A nanobody against GrpE from Candidatus Kaiserbacteria

The nanobody covers a surface of GrpE where a helix lies beside a group of beta strands and their connecting loops. The helix presents proline, aspartate, serine and methionine, while the strands carry hydrophobic side chains bordered by glutamate, glutamine and lysine. Every structure here is computed, and each verdict on binding comes from a prediction of the interface, not from a measurement.

Target sequence: MSSSQKVPAETAEEYVAEAEEIEISEDGSEATFEQKIKHWRDKFKQCDVEKRQAMEDLQRGRAEFLNAKRMQDEQAKRERDRAVERVMEDLLPLADSFDMALTGAAWDAADAQWKKGIEGIRAQLQGLLTANGVEVIDTVNIPFNPNEHEAVMQESREGAAFDTVLAVLQKGYKRKEYIIRPAKVIVSN

Starting nanobody: QVQLVESGGGSVQAGGSLRLSCAASGTTSSIYFMGWFRQAPGKEREGVAALSTRDGTTYYADSVKGRFTVSLDNAKNTVYLQMNSLKPEDTALYYCAAIASSSGGRNPLSAFDYWGQGTQVTVSA

Co-folded model of the target and the binder:
């Protein structure tokens, strides 16, 4: 709640104190009644000014509150997204380890039933990443994008246009517009 | 943690050959990719040759294609760079580098996680 409101110094107690100083004239003249009327008219005008100021302050305070709430909600969402992204980032070495384990001579020679079991576990990991909105960056033969790719080396290839992704050495991952990790790639000259 | 140690550098006449070795130690089972880089005095470091430890696929800079061969001995966790038909332009400090799946450190200046200290190759005219 904002408390930065600037309130006029005059209060109802101040006007009551001025009213206590007003005495009724002995002669009861219209001038005496005019003095009382003027006093209360002035008091009413001051009250109206204070009311208008309070209404303006309330409207300004409401706008400030709505802006602060919107900013707080945006920050909370950002913090939740960051937390998810950090957890997903921590899982990437495990994903990389599966990518390594399911290749090579030892894997090729392994029992088919054993392979199915391990592939099932990798699929569970991939499902967890996908359920959290994580997308893989592993497409070849596309233009190099420095936001999504990190070039580790360059090599010319026949038929490949300049700045084309030739190979993905380590997969990248992104979530919505956030790049959790860029893919490490070989790029054409 | 992975440590890389290069060896095999030296001086040779143009047209000669040298073989560089890079021995990897530590958590080497996590290494995805190994490569050779070089830096001549006053020049930027450049990629020379590399290979995937997963399937053996090799990559070469245009300047060394046909002259250099990169290979891996999995049993020794050692990558080799056979350099043939050497030219004076090949004179540089040669570094070994690796990318690993379980890297504890990220190098903001390079895509490679681990680097050796380098070995000098000098090719005289």
């Amino acid at each position: 709640m904002s408390s930065s409101q600037k309130v006029p110094a005059e209060t109802a107690e101040e006007y009551v104190a001025e009213a206590e100083e007003i005495e009724i004239s002995e002669d009861g003249s219209e001038a005496t009644f005019e003095q009382k009327i003027k006093h209360w008219r002035d008091k009413f005008k001051q009250c109206d000014v204070e009311k208008r100021q309070a209404m303006e302050d309330l409207q300004r305070g409401r706008a400030e509150f709505l802006n602060a709430k919107r900013m707080q909600d945006e920050q909370a969402k950002r913090e939740r997204d960051r937390a998810v992204e950090r957890v997903m980032e921590d899982l990437l070495p495990l994903a990389d380890s599966f990518d390594m384990a399911l290749t090579g001579a030892a894997w090729d020679a392994a029992d088919a039933q054993w392979k199915k079991g391990i592939e099932g576990i990798r699929a569970q990991l991939q499902g967890l990443l996908t359920a959290n909105g994580v997308e893989v960056i592993d497409t070849v033969n596309i233009p190099f994008n420095p936001n999504e790719h990190e070039a580790v080396m360059q090599e010319s290839r026949e038929g490949a246009a300049f700045d084309t992704v030739l190979a993905v050495l380590q997969k990248g991952y992104k979530r919505k517009e956030y790049i959790i990790r860029p893919a490490k790639v070989i790029v054409s000259n | 943690q992975v440590q890389l140690v290069e060896s095999g550098g030296g001086s040779v006449q143009a047209g000669g050959s040298l073989r560089l070795s890079c021995a990897a130690s530590g958590t080497t089972s996590s290494i995805y990719f190994m490569g050779w880089f070089r830096q001549a005095p006053g020049k930027e470091r450049e990629g020379v040759a590399a290979l995937s430890t997963r399937d053996g696929t090799t990559y070469y800079a245009d300047s060394v294609k046909g002259r250099f061969t990169v290979s891996l001995d999995n049993a020794k966790n050692t990558v080799y760079l056979q350099m043939n038909s050497l030219k004076p332009e090949d004179t540089a400090l040669y570094y070994c580098a690796a990318i690993a799946s379980s890297s504890g450190g990220r190098n903001p200046l390079s895509a490679f996680d681990y680097w050796g200290q380098g070995t000098q190759v000098t090719v005289s005219a």

Numbering runs sequentially along each chain and follows no antibody scheme. At the start, the binder's Tyr32, Arg54 and Ser101 meet the target helix around Asp96 and Met100. Its Phe33 and Tyr59 lie on the strands, framework residues reach the target's Glu155 and Ser156, and the end of CDR3 engages Glu150, Val152 and Lys184. Each trial mutates the parent sequence, meaning the best design so far, and is compared with it.

The first trial, S101I in CDR3, gives a better predicted binder. Serine touches only the target's Asp96, whereas isoleucine extends over Pro93, Asp96, Ser97 and Met100. The branched hydrocarbon probably covers nonpolar surface on the helix that serine leaves open, which appears to outweigh a backbone hydrogen bond lost between the binder's Tyr60 and the target's Glu155. Ile101 joins the parent sequence.

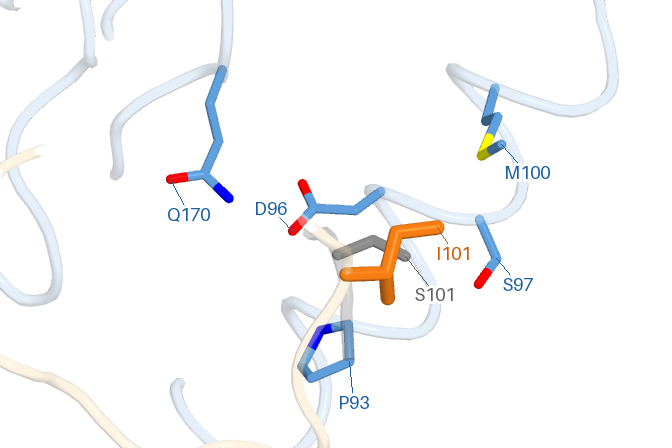
S101I beside Pro93, Asp96, Ser97 and Met100, with the old side chain in gray, the new one in orange and target residues in blue. Each close-up shows one of several predicted models, with close polar atoms joined by dashes; the description keeps to bonds found in a majority of the models.

With Y59P in CDR2, the nanobody is a poorer predicted binder. Tyrosine spans the target's Met153, Glu155, Ala167, Leu169 and Ile186, and proline no longer reaches Ala167 or Leu169. This broad, mostly hydrophobic patch seems to need a broad side chain, and proline may also strain the binder's backbone. Tyr59 stays.

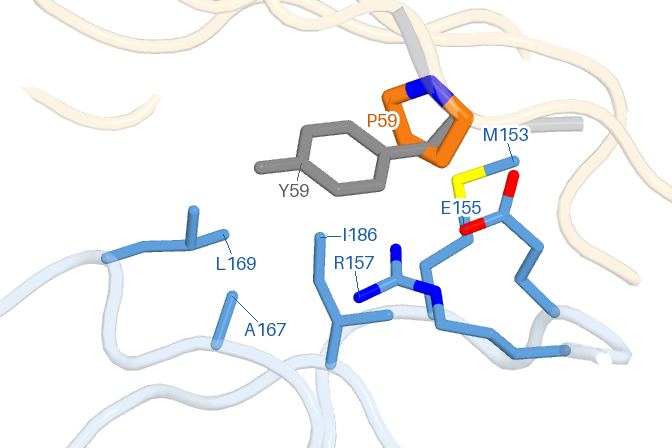
Y59P with the target's Met153, Glu155, Ala167, Leu169 and Ile186.

The next trial pairs R54Y in CDR2 with S103R in CDR3, and the result is a poorer predicted binder. Arg54 rests against the target's Met100 in the parent sequence, while tyrosine meets the loop residue Thr103 instead. Binder position 103 only grazes Pro93 with either side chain, and the framework's Lys65 loses its salt bridge to Glu155. Either lost contact could matter, and neither mutation is kept.

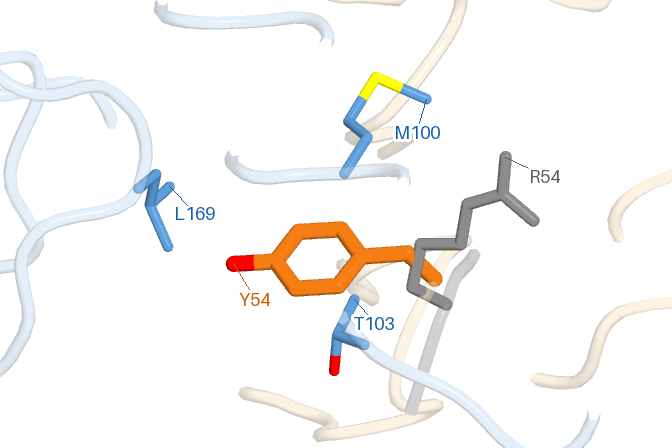
R54Y near the target's Met100 and Thr103.

S30E in CDR1 together with R54N makes a poorer predicted binder. Glutamate, like serine, merely brushes the target's Met100. The short, polar asparagine gives up arginine's firmer hold there for glancing contact with Met100, Thr103 and Gly104. Thinner cover of the methionine is a plausible cost, although the added negative charge may contribute. The pair is dropped.

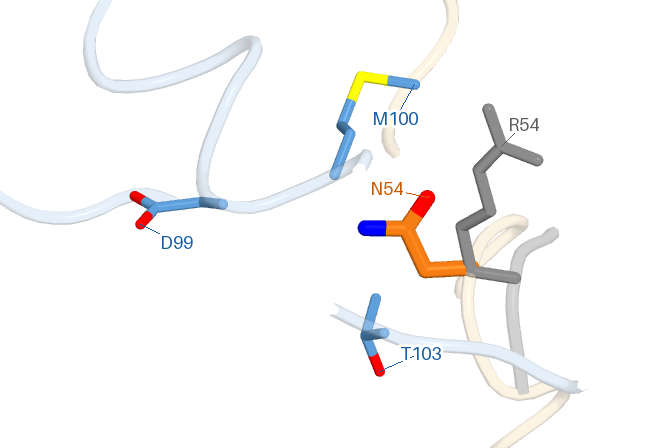
R54N near the target's Asp99, Met100 and Thr103.

R54V alone yields a comparable predicted binder. Valine keeps the contact with the target's Met100 and adds Thr103, and the binder's Tyr60 regains its backbone hydrogen bond to Glu155. Arginine's charge therefore seems dispensable, since a small nonpolar group does about as well. The parent sequence is unchanged.

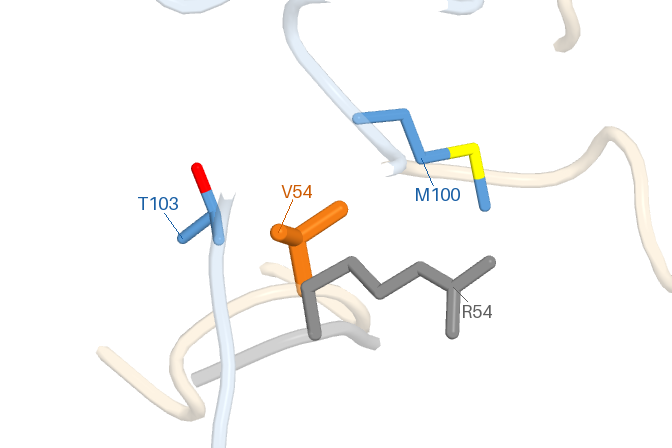
R54V with the target's Met100 and Thr103.

Combining I31L in CDR1 with A50L in CDR2 gives neither a better nor a poorer predicted binder. Position 31 remains at the fringe of the target's Met100, while Leu50 settles against Met153, which alanine hardly reaches. The binder's Tyr32 exchanges a hydrogen bond to Gln170 for one to the backbone of Asp96. The added hydrophobic contact brings no evident net gain, and neither mutation is carried forward.

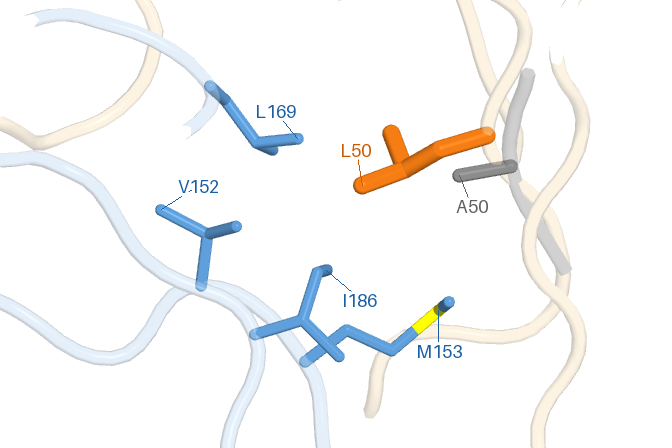
A50L with the target's Val152, Met153, Leu169 and Ile186.

A trial of S30D and F33L in CDR1 with R54L produces a far poorer predicted binder. Asp30 skims the target's Met100 as serine does, Leu33 lies against Leu169 as phenylalanine does, and Leu54 retains Met100 while adding Thr103. These contacts do not explain so large a loss, and all three mutations are discarded.

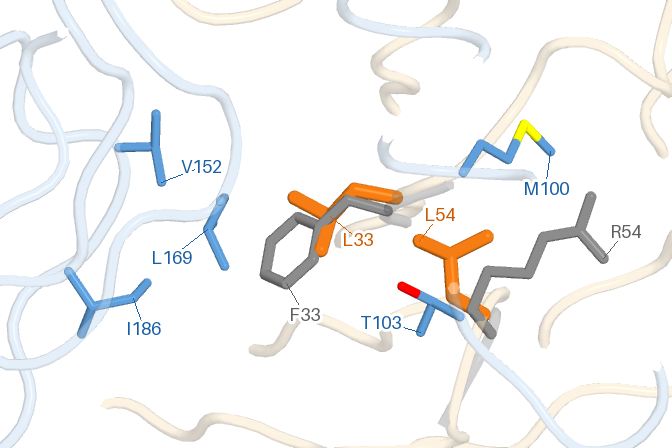
R54L and F33L with the target's Met100, Thr103 and Leu169.

The variant carrying S30I, F33L and I101S is a far poorer predicted binder. Ile30 gains the target's Ser97 and Met100, Leu33 still meets Leu169, and the binder's Tyr32 now touches Asp96. Ser101, however, retreats to Asp96 alone, undoing the first trial's gain, which probably accounts for part of the loss. F33L has now appeared in two steep declines, which makes it suspect without isolating it. The parent sequence stands.

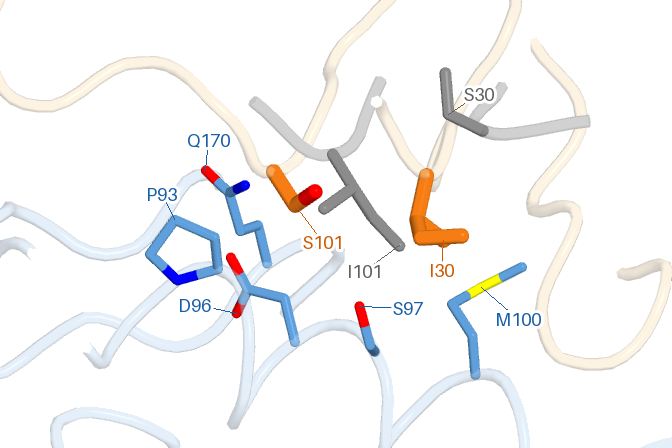
I101S and S30I with the target's Pro93, Asp96, Ser97 and Met100.

Y32Q in CDR1, R54A in CDR2 and A111G in CDR3 together make a better predicted binder. Glutamine preserves tyrosine's contact with the target's Met100 and its hydrogen bond to Gln170, and alanine still reaches Met100. Glycine gives up alanine's packing against Glu150 and Val152 but keeps the backbone hydrogen bonds to Glu150 and Lys184. The binder's Ile99 also gains Leu169. Smaller side chains may let the surfaces sit closer, though no single mutation can be credited. All three enter the parent sequence.

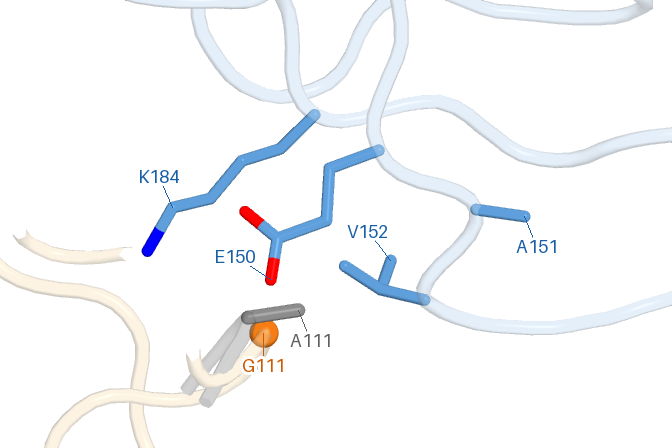
A111G with the target's Glu150, Val152 and Lys184.

Three CDR3 mutations, I101M, R106Q and G111V, give a far poorer predicted binder. The model cannot place it reliably, so its contacts are unknown. In the parent sequence, Ile101 covers the target helix, Arg106 has no consistent partner, and Gly111 bonds through its backbone to Glu150 and Lys184. Flexible methionine might fit the helix less well, or branched valine might crowd those bonds. None of the three is retained.

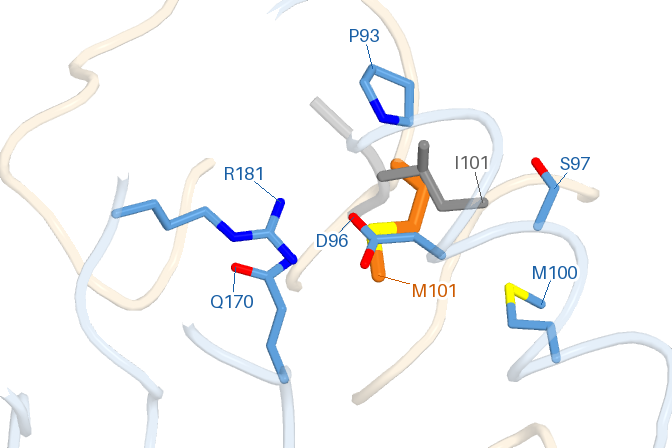
I101M, laid onto the parent sequence's pose, with the target's Pro93, Asp96, Ser97 and Met100.

With A54Y, R106Y and G111D, the design is a far poorer predicted binder. Tyr54 meets the target's Met100 as alanine does, and Tyr106 finds a new contact at Pro182. Asp111 touches Val152 and keeps the backbone bond to Glu150, but it loses the bond to Lys184 and brings its negative charge close to that of Glu150. Repulsion and the missing bond are likely contributors, although the tyrosines may share the cost. The variant is set aside.

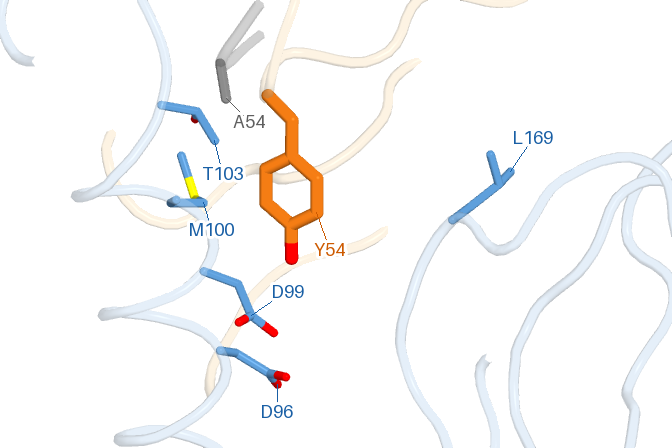
A54Y with the target's Asp99, Met100 and Thr103.

L109W in CDR3 leaves an about equally good predicted binder. Leucine scarcely reaches the target's Glu150, whereas tryptophan spreads over Asn147, His149, Glu150 and Pro182. Elsewhere the binder's Ile99 gains Gln170, Pro108 meets Arg181, and Ser110 forms a hydrogen bond to Lys184. Covering this largely polar rim may cost as much in displaced water as it returns. Leu109 remains.

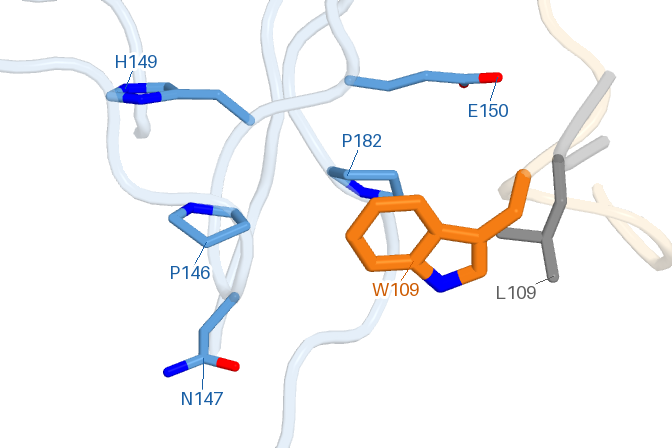
L109W with the target's Asn147, His149, Glu150 and Pro182.

Pairing I101V with F112Q, both in CDR3, results in a far poorer predicted binder. The shorter valine holds the target's Pro93 and Asp96 but misses Ser97 and Met100, and glutamine loses phenylalanine's contact with Val152, which the framework's Phe37 now touches. The binder's Ala54 leaves Met100, Ile99 leaves Leu169, and Asp113 approaches the similarly charged Glu150. Hydrophobic contact seems to loosen on helix and strands at once, so both mutations are rejected.

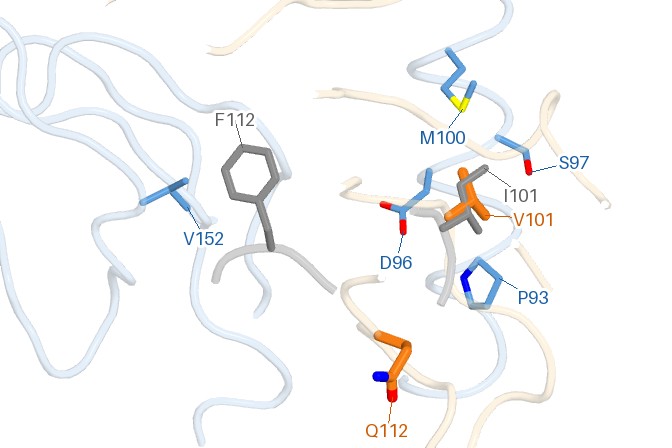
I101V and F112Q with the target's Pro93, Asp96, Ser97, Met100 and Val152.

The single CDR3 mutation I99Y gives a far poorer predicted binder. Isoleucine lies against the target's Leu169 and Lys184, and with tyrosine no dependable arrangement of the complex emerges. The long, rigid ring may be too large for this site, although that cannot be checked from contacts. Ile99 is kept.

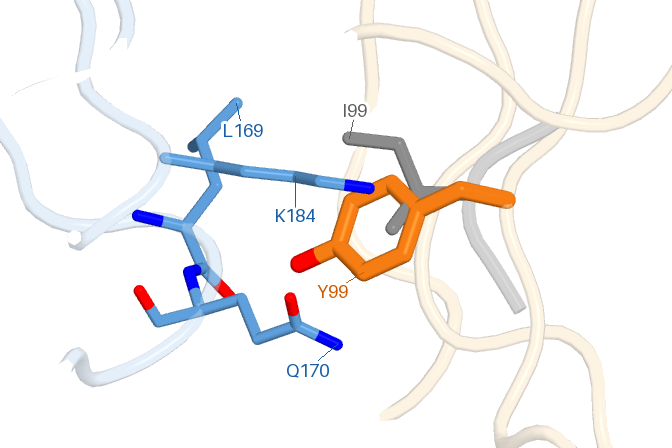
I99Y with the target's Leu169, Gln170 and Lys184.

Q32F, joined by A54R and D55S in CDR2, makes a poorer predicted binder. Phenylalanine touches the target's Met100 and Gln170 but cannot form glutamine's hydrogen bond. Arginine contacts Met100 and Thr103 and bonds to their backbones, while Ser55 grazes Thr103 and loses aspartate's faint contact with Gly104. The binder's Tyr59 gains Glu155, but Ile99 loses Leu169. Restoring bulk at positions 32 and 54 may undo the closer fit, despite arginine's new bonds. The parent sequence is retained.

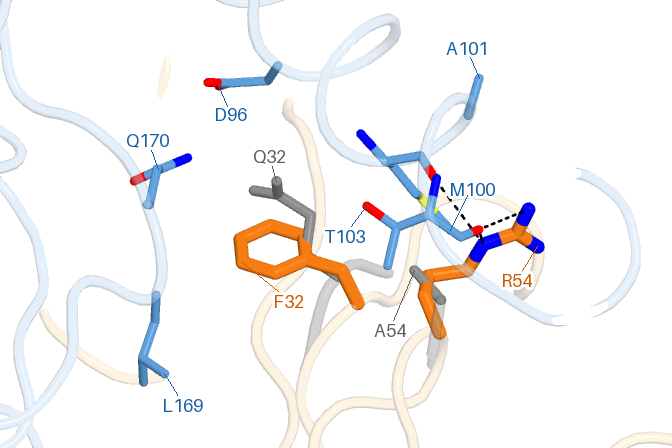
A54R and Q32F with the target's Met100, Thr103 and Gln170.

F33V in CDR1 with S52V in CDR2 gives a better predicted binder. Val33 keeps phenylalanine's contact with the target's Leu169, and Val52 lightly touches the same leucine, where serine has no steady partner. The binder's Tyr59 gains Glu155, Tyr60 recovers its backbone bond to that residue, and Ile99 reaches Gln170. Two compact nonpolar groups may fit around Leu169 better than a ring and a hydroxyl, though their separate effects are unknown. Both are carried forward.

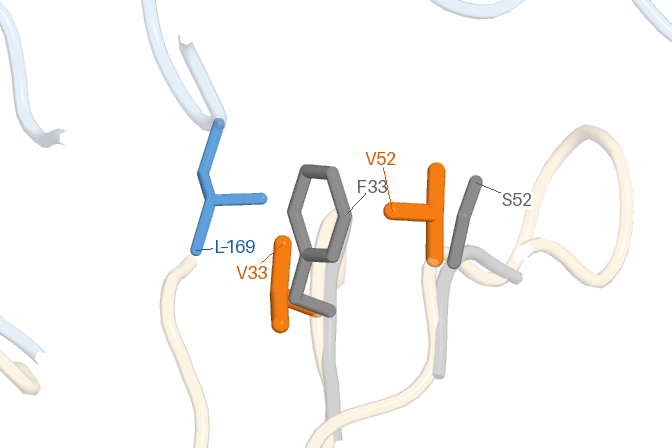
F33V and S52V with the target's Leu169.

This variant is the best overall. It carries Y32Q, F33V, S52V, R54A, S101I and A111G, has a confidently modelled interface, and is a far better predicted binder than the starting nanobody.

Final nanobody: QVQLVESGGGSVQAGGSLRLSCAASGTTSSIQVMGWFRQAPGKEREGVAALVTADGTTYYADSVKGRFTVSLDNAKNTVYLQMNSLKPEDTALYYCAAIAISSGGRNPLSGFDYWGQGTQVTVSA

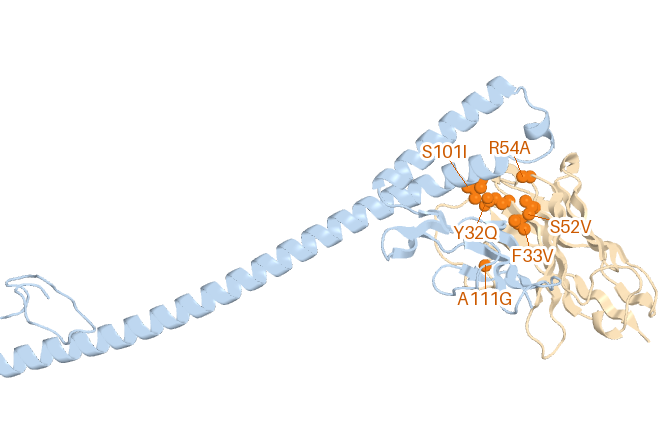
The whole final complex, with the target in pale blue, the binder in pale orange and the side chains that differ from the start as orange spheres.

On this target, the predictions favor well-fitted hydrophobic contacts bordered by polar bonds. Single mutations give the clearest evidence: isoleucine at binder position 101 against the helix from Pro93 to Met100, the broad Tyr59 across Ala167, Leu169 and Ile186, and Ile99 in preference to tyrosine between Leu169 and Lys184. Combined mutations suggest valines at 33 and 52 beside Leu169, a small nonpolar residue at 54 against Met100, a hydrogen-bonding glutamine at 32 for Gln170, and Phe112 on Val152. They also point to glycine at 111, its backbone bonded to Glu150 and Lys184. The binder's Asp113 pairs with Lys184, and its Tyr60, Asp62 and Lys65 hold Glu155 and Ser156, though no trial mutates these residues.

The predictions disfavor proline at binder position 59, tyrosine at 99 and serine at 101. Less certainly, they disfavor leucine at 33, a polar replacement at 112, and a branched or acidic side chain at 111 beside the target's Glu150. Extra contact alone, as with tryptophan at 109, brings no predicted gain.